The starting design was a 116-residue nanobody that found no definite seat on its target, an actinomycete protein of the polyketide cyclase / dehydrase and lipid transport family. Every structure and binding outcome described here was predicted by computation, not measured. Residues are numbered sequentially along each chain, not by an antibody convention.

Target: MITVDHVAGFPHAPGTVFAVLSDIAGYPAWQSDVLEARVEGPLREGAPVSQVRKVMGRRTELDLTVDDYVPGEQITLRTAPGARPGVTQKYAVRQSGDGCEVEFRLELDGVPRMAEHLVRAQLGKQVPLLFERLGALLEA

Starting nanobody: QLQLVESGGGLVQAGGSLRLSCTASGSYLVIGWFRQGPGKEREFVAYIIRKDGPTYYADSVKGRFTISRDNAKNTLYLQMNSLKSEDTAVYYCAAVDSANIFYAVWGKGTRVTVSS

This is the structural model for those sequences.
């Protein structure tokens, strides 16, 4: 299992930033490899989520569920146990000075052993850029 | 669409050497070797990331095996030296291409038998 953690600060209120983090349909605006994303029905614990990602020219579909949902504070998107790939995306926001701090954790399972070093290196570079794009989106 | 064809397997005496080849029909991000001994699970041997990228080896083969590439022929090699009976296995070439990093493409394998 590959795990990537990132912490980013923003000069915006926690609720403002969390509104973007929890706007699943809006993910393509700041997550560069997401083509489509949606939540079925109201956003709540257990809500089904789908994401379509384009990875190296290929369309990959993920079926996830909302988990650990605390409005204004945290949200997790998680594939079913045993899914391949197994994906968990955790977002948490807390007050930090006049702004906020976002904690992000990606857990990725089912990556072939031979690809682990490459994938970890790519995610370590790409995840910070995702939060730079989020910052740019918040200033728009 | 990516296809891998292994060759070079055979019978060799302990202490001997053998070179395996794997020809790829397209591009990939990572390519390497796995092996499956009699009654054992398939295990990692070595891989190389992209052209001239880092190489990685299983501890059991470090210092004895060398992975390398001929990019003009799109061919991967495994030079196996100081062979031991525990190296007896079917050796599989495997690659991950850019189209789907979650799935490896596998060759059919080539058999290596090390006799004592």
């Amino acid at each position: 299992m590959i795990t990537v953690d990132h912490v980013a600060g923003f000069p915006h209120a926690p609720g403002t930033v969390f509104a973007v983090l929890s706007d699943i349909a809006g993910y393509p605006a700041w997550q560069s490899d997401v083509l489509e994303a949606r939540v079925e029905g109201p956003l709540r614990e257990g809500a089904p989520v789908s994401q379509v990602r384009k990875v190296m020219g290929r369309r990959t579909e993920l079926d996830l569920t909302v988990d650990d949902y605390v409005p204004g504070e945290q949200i997790t998107l998680r594939t079913a146990p045993g899914a391949r790939p197994g994906v968990t995306q955790k977002y948490a926001v807390r007050q930090s000075g006049d702004g906020c701090e976002v904690e992000f954790r990606l857990e990725l399972d089912g990556v072939p052993r031979m690809a682990e070093h490459l994938v970890r290196a790519q995610l370590g570079k790409q995840v910070p850029l995702l939060f730079e794009r989020l910052g740019a989106l918040l200033e728009a | 669409q990516l296809q891998l064809v292994e060759s070079g397997g055979g019978l060799v005496q302990a202490g001997g050497s053998l070179r395996l080849s794997c020809t790829a029909s397209g591009s990939y991000l990572v390519i390497g070797w796995f092996r499956q001994g009699p009654g054992k699970e398939r295990e990692f041997v070595a891989y190389i990331i992209r052209k001239d990228g880092p190489t990685y080896y299983a501890d059991s083969v470090k210092g004895r095996f060398t992975i390398s590439r001929d990019n003009a022929k799109n061919t991967l090699y495994l030079q196996m030296n100081s062979l031991k009976s525990e190296d007896t296995a079917v050796y599989y070439c495997a690659a991950v291409d850019s189209a789907n990093i979650f799935y490896a493409v596998w060759g059919k394998g080539t058999r290596v038998t090390v006799s004592s």

The first step, Y47F/I101V, changed two binder residues with no assignable partners. Predicted affinity held level, and the starting design remained the running best. Trimming a hydroxyl and a methyl group left the placement just as uncertain.

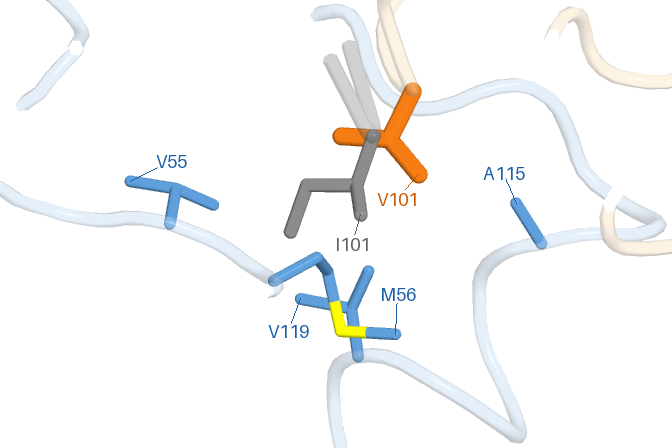
I101V near target Val55, Met56, Ala115 and Val119, with the old side chain gray, the new one orange and target residues blue. These views use one predicted model apiece and draw its polar contacts as dashes; the discussion ignores those that don't recur across predictions.

Step two, V30Y/Y103L, also replaced residues without known contacts. The modelled interaction got weaker, and the pair was dropped. With neither design reliably placed, no structural reason could be given.

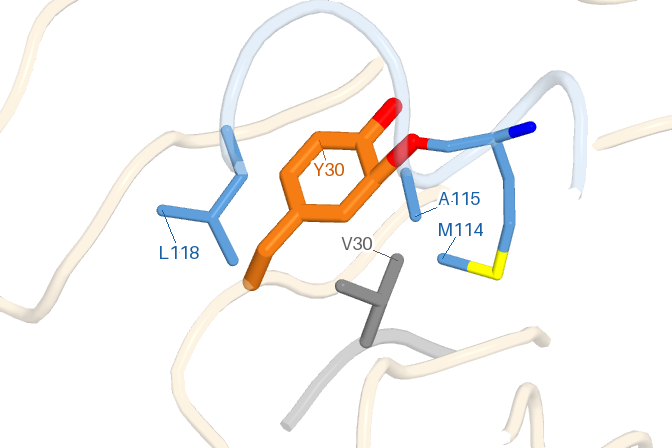
V30Y beside target Met114, Ala115 and Leu118.

Step three applied Y56F/I101V/A104Q to the still unseated nanobody. Predicted affinity rose, making this the running best. A definite pose emerged, with binder Phe56 against target His117, Val101 against target Met56 and Val119, and Gln104 along target Pro112 and Met114. Glutamine's longer reach may have helped cover that loop, but no single mutation could be credited.

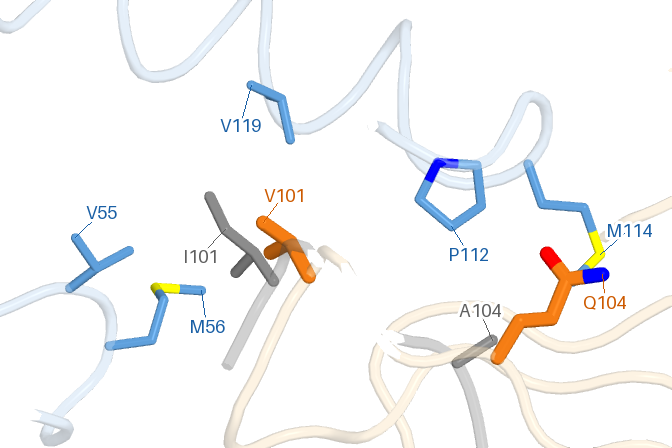
I101V and A104Q among target Val55, Met56, Pro112, Met114 and Val119.

In step four, G32K/Y47V altered two neighbours of target Met114: Gly32 grazed it and Tyr47 rested on it. Predicted affinity fell sharply, and the variant was discarded. The defined pose was lost, perhaps because lysine crowded a charge against the methionine while valine withdrew its aromatic support.

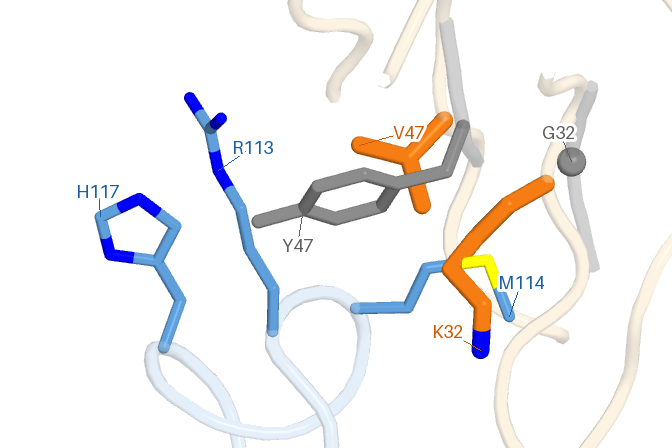
G32K/Y47V laid onto the earlier pose, with target Arg113, Met114 and His117.

Step five made Y47F alone, on that same ring against target Met114. The modelled interaction was essentially unchanged, so tyrosine stayed. Phe47 kept the contact, suggesting that the hydroxyl contributed little, although binder Val101 slipped off target Val119.

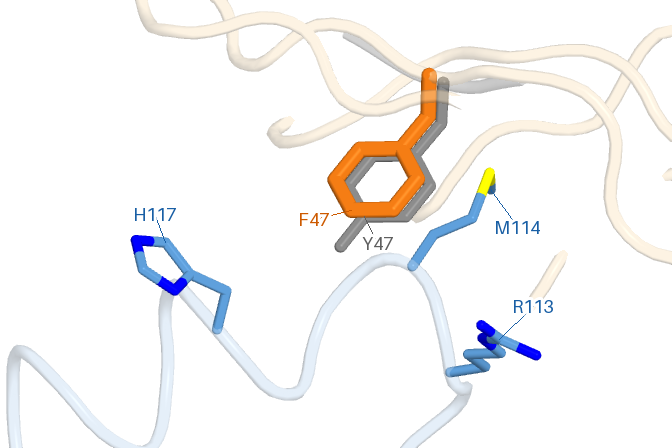
Y47F beside target Arg113, Met114 and His117.

Step six, V30T, changed a valine that also lay against target Met114. The modelled interaction got stronger, and the mutation was carried forward. Thr30 preserved the packing and added a hydrogen bond to the methionine's backbone. Threonine has nearly the shape of valine, so it probably gained a polar partner without disturbing the fit.

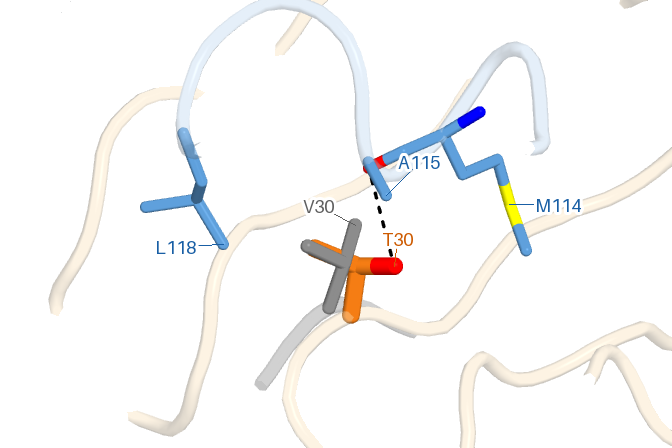
V30T with target Met114, Ala115 and Leu118.

In step seven, A99D/Y103R replaced residues that only brushed target Arg58 and Pro112, respectively. Predicted affinity rose, and both mutations joined the running best. Asp99 made a backbone hydrogen bond to Arg58, while Arg103 stayed marginal. That bond, perhaps aided by attraction between opposite charges, was the likelier cause, though the mutations were not separated.

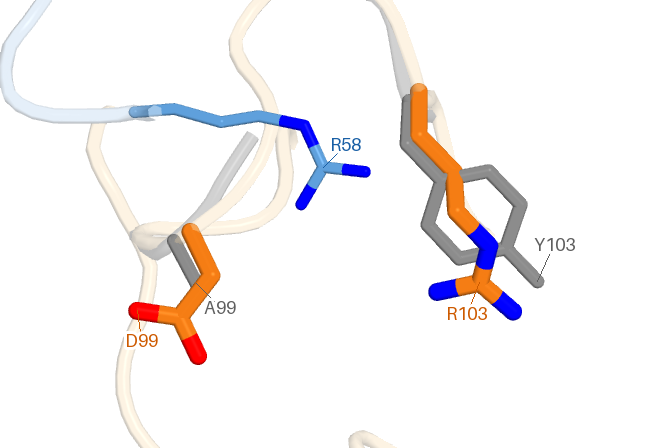
A99D/Y103R shown with target Arg58.

Step eight, Y47D/N100L, exchanged the ring on target Met114 and an asparagine lying against target Arg58. The modelled interaction became far weaker, and neither change was kept. The nanobody could no longer be placed reliably. Both mutations plausibly mismatched their surroundings, offering a charge to methionine and a hydrocarbon to arginine.

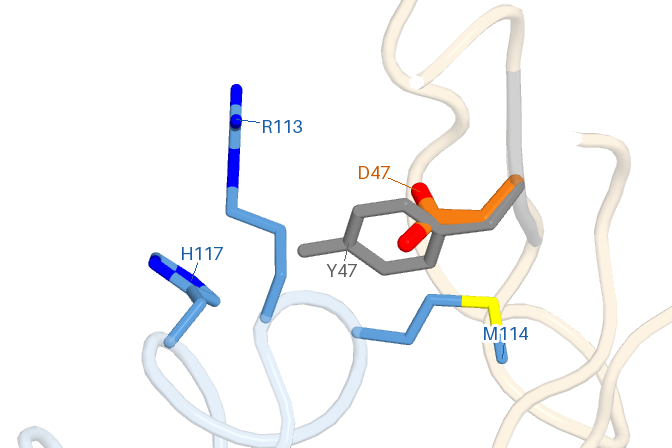
Y47D overlaid on the earlier pose, near target Arg113, Met114 and His117.

Step nine was I49L/F102Y. Binder Ile49 scarcely reached target His117, whereas Phe102 nestled among target Val55, Pro85, Leu108, Gly110 and Val111. Predicted affinity fell steeply, leaving the running best in place. Leu49 met target Leu118, but Tyr102 lost Val55 and Leu108. The nonpolar pocket probably accommodated a hydroxyl poorly, although I49L may have shared the blame.

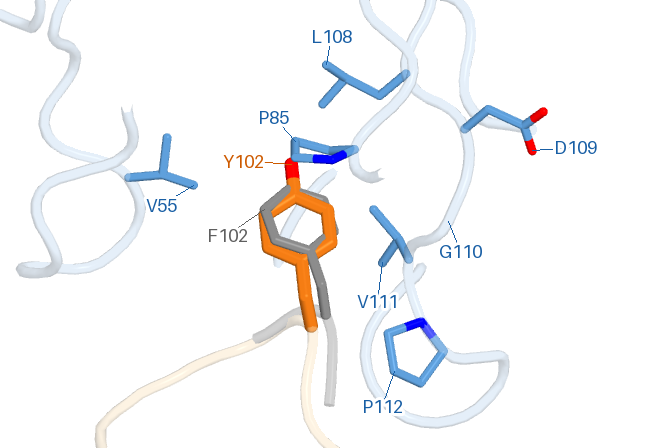
F102Y amid target Val55, Pro85, Leu108, Gly110 and Val111.

Step ten combined A95I/N100F/R103H. Binder Asn100 lay against target Arg58, while Ala95 and Arg103 skimmed target Met114 and Pro112, respectively. A large fall in predicted affinity ruled the variant out. No dependable pose remained; added bulk at positions 95 and 100 was one possible cause.

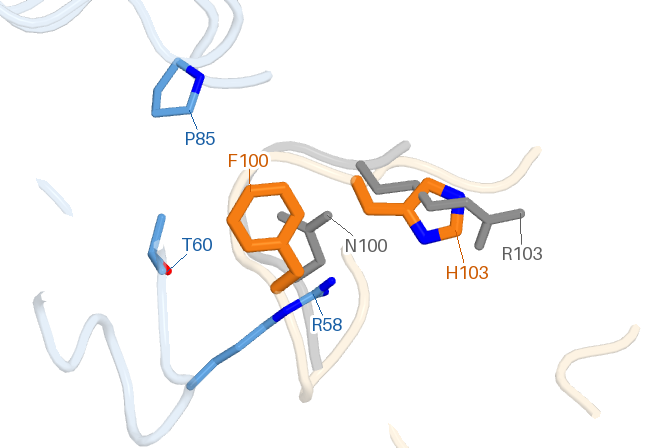
N100F and R103H with target Arg58, Thr60 and Pro85.

Step eleven, D99A/Q104A, restored two original alanines. Asp99 had been hydrogen-bonded to target Arg58, and Gln104 had spanned target Pro112 and Met114. The modelled interaction weakened, and the alanines were rejected. Ala99 lost the bond, Ala104 reached only Pro112, and binder Phe102 left target Gly110. These losses apparently outweighed a new hydrogen bond from binder Tyr47 to target His117 and new packing of binder Ala94 on Met114.

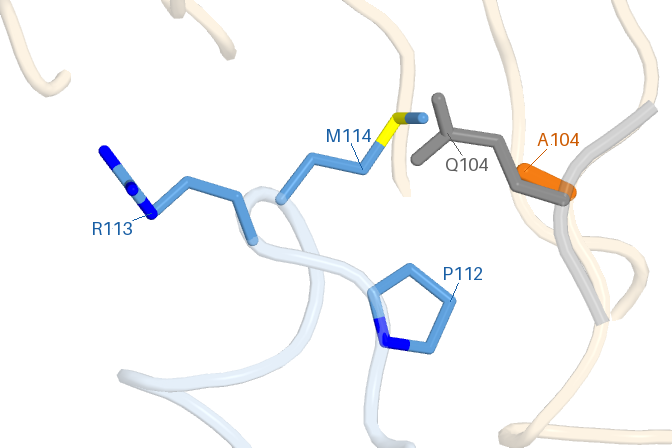
Q104A beside target Pro112, Arg113 and Met114.

In step twelve, F102L/Q104D changed the ring in the nonpolar pocket and the glutamine across target Pro112 and Met114. Predicted affinity fell a long way, so the running best stood. Leu102 retained only target Pro85 and Val111, and Asp104 only Pro112; binder Val96 lost Pro112, while Ala94 gained Met114. Both replacements were probably too small to cover the same surface.

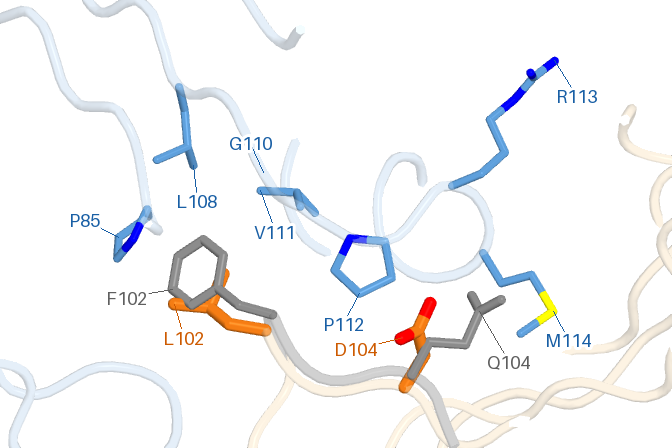
F102L/Q104D with target Pro85, Leu108, Val111, Pro112 and Met114.

Step thirteen, F56T/V101I, altered the binder's ring on target His117 and its valine on target Met56 and Val119. The modelled interaction got weaker, and the pair was set aside. Thr56 had no lasting contact. Ile101 added target Val55, but binder Phe102 lost that same residue, and binder Phe44 left target Arg113. The larger isoleucine may have competed with its neighbour, though removing the ring could also have mattered.

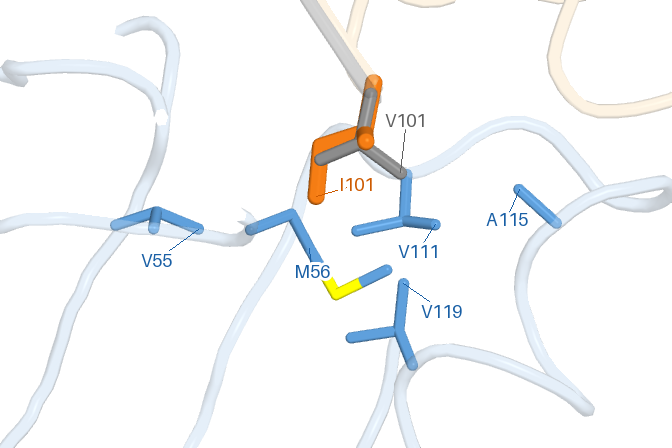
V101I among target Val55, Met56, Val111, Ala115 and Val119.

Step fourteen, Y47F/P54R, changed the tyrosine on target Met114 and a proline with no consistent partner. Predicted affinity rose, giving a new running best. Phe47 stayed on Met114, and Arg54 formed a hydrogen bond to target His117. Since Y47F had been neutral in an earlier design, arginine seemed the likelier contributor.

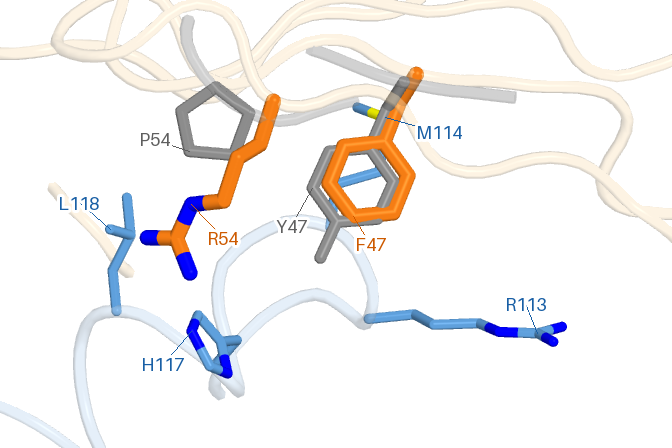
Y47F/P54R near target Arg113, Met114, His117 and Leu118.

In step fifteen, R54A/F56Y replaced the arginine bonded to target His117 and binder Phe56, which by now had no stable contact. Predicted affinity stayed about the same, and the running best was retained. Ala54 lost the bond, and Tyr56 only grazed His117. Either that bond was worth little or the tyrosine compensated; the contacts did not settle which.

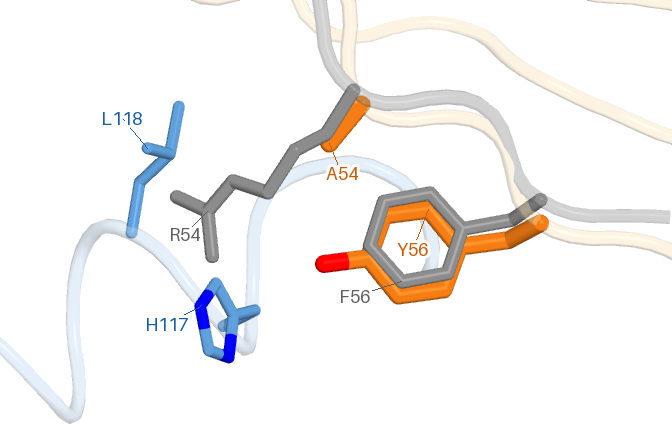
R54A/F56Y with target His117 and Leu118.

Step sixteen, V96I, enlarged a valine seated against target Pro112, Met114 and Ala115. The modelled interaction grew weaker, so valine was kept. Ile96 held all three partners, while binder Thr30 and Arg54 gained packing on target Leu118 and His117, respectively. The contacts did not explain the loss, though the extra carbon may have strained a snug site.

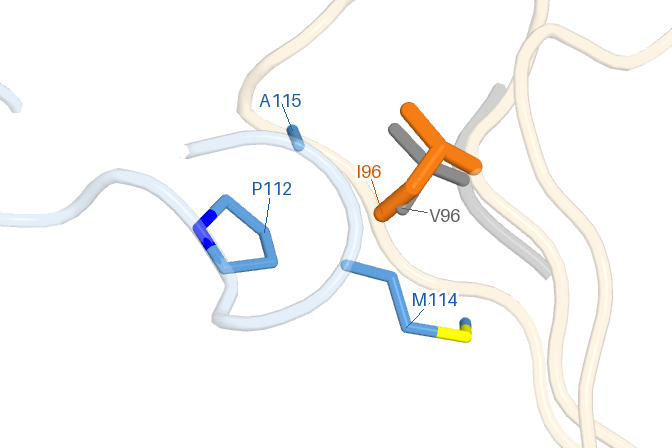
V96I against target Pro112, Met114 and Ala115.

The best design overall came from step fourteen and carried V30T/Y47F/P54R/Y56F/A99D/I101V/Y103R/A104Q. Its predicted affinity was far above that of the start, and its interface was modelled with confidence.

Final nanobody: QLQLVESGGGLVQAGGSLRLSCTASGSYLTIGWFRQGPGKEREFVAFIIRKDGRTFYADSVKGRFTISRDNAKNTLYLQMNSLKSEDTAVYYCAAVDSDNVFRQVWGKGTRVTVSS

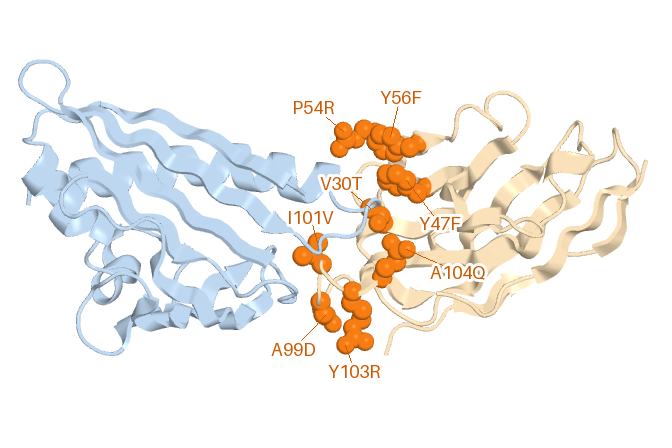
The final complex, with the target pale blue, the binder pale orange and side chains that differ from the start as orange spheres.

The predictions favored a binder that enclosed target Met114 and filled the nearby nonpolar pocket. Binder Thr30, Phe34, Phe47, Val96 and Gln104 surrounded the methionine. Position 30 did best with threonine, which could both pack and bond to the backbone; 47 accepted either phenylalanine or tyrosine; and 96 preferred valine to isoleucine. Phenylalanine at 102 gave the fullest coverage of the pocket formed by target Val55, Pro85, Leu108, Gly110 and Val111, with binder Val101 alongside on target Met56. Polar Asp99 and Asn100 both ended up hydrogen-bonded to target Arg58. Binder Phe44, Ile49 and Arg54 met target Arg113, Leu118 and His117, respectively, although Arg54 appeared replaceable.

The predictions disfavored charges at binder positions 32 and 47, loss of the ring at 47, tyrosine or leucine at 102, hydrophobic replacements at 100 and shorter side chains at 104. Each of these warnings came from combined mutations, so they were less certain than the single-mutation preferences for Thr30 and Val96.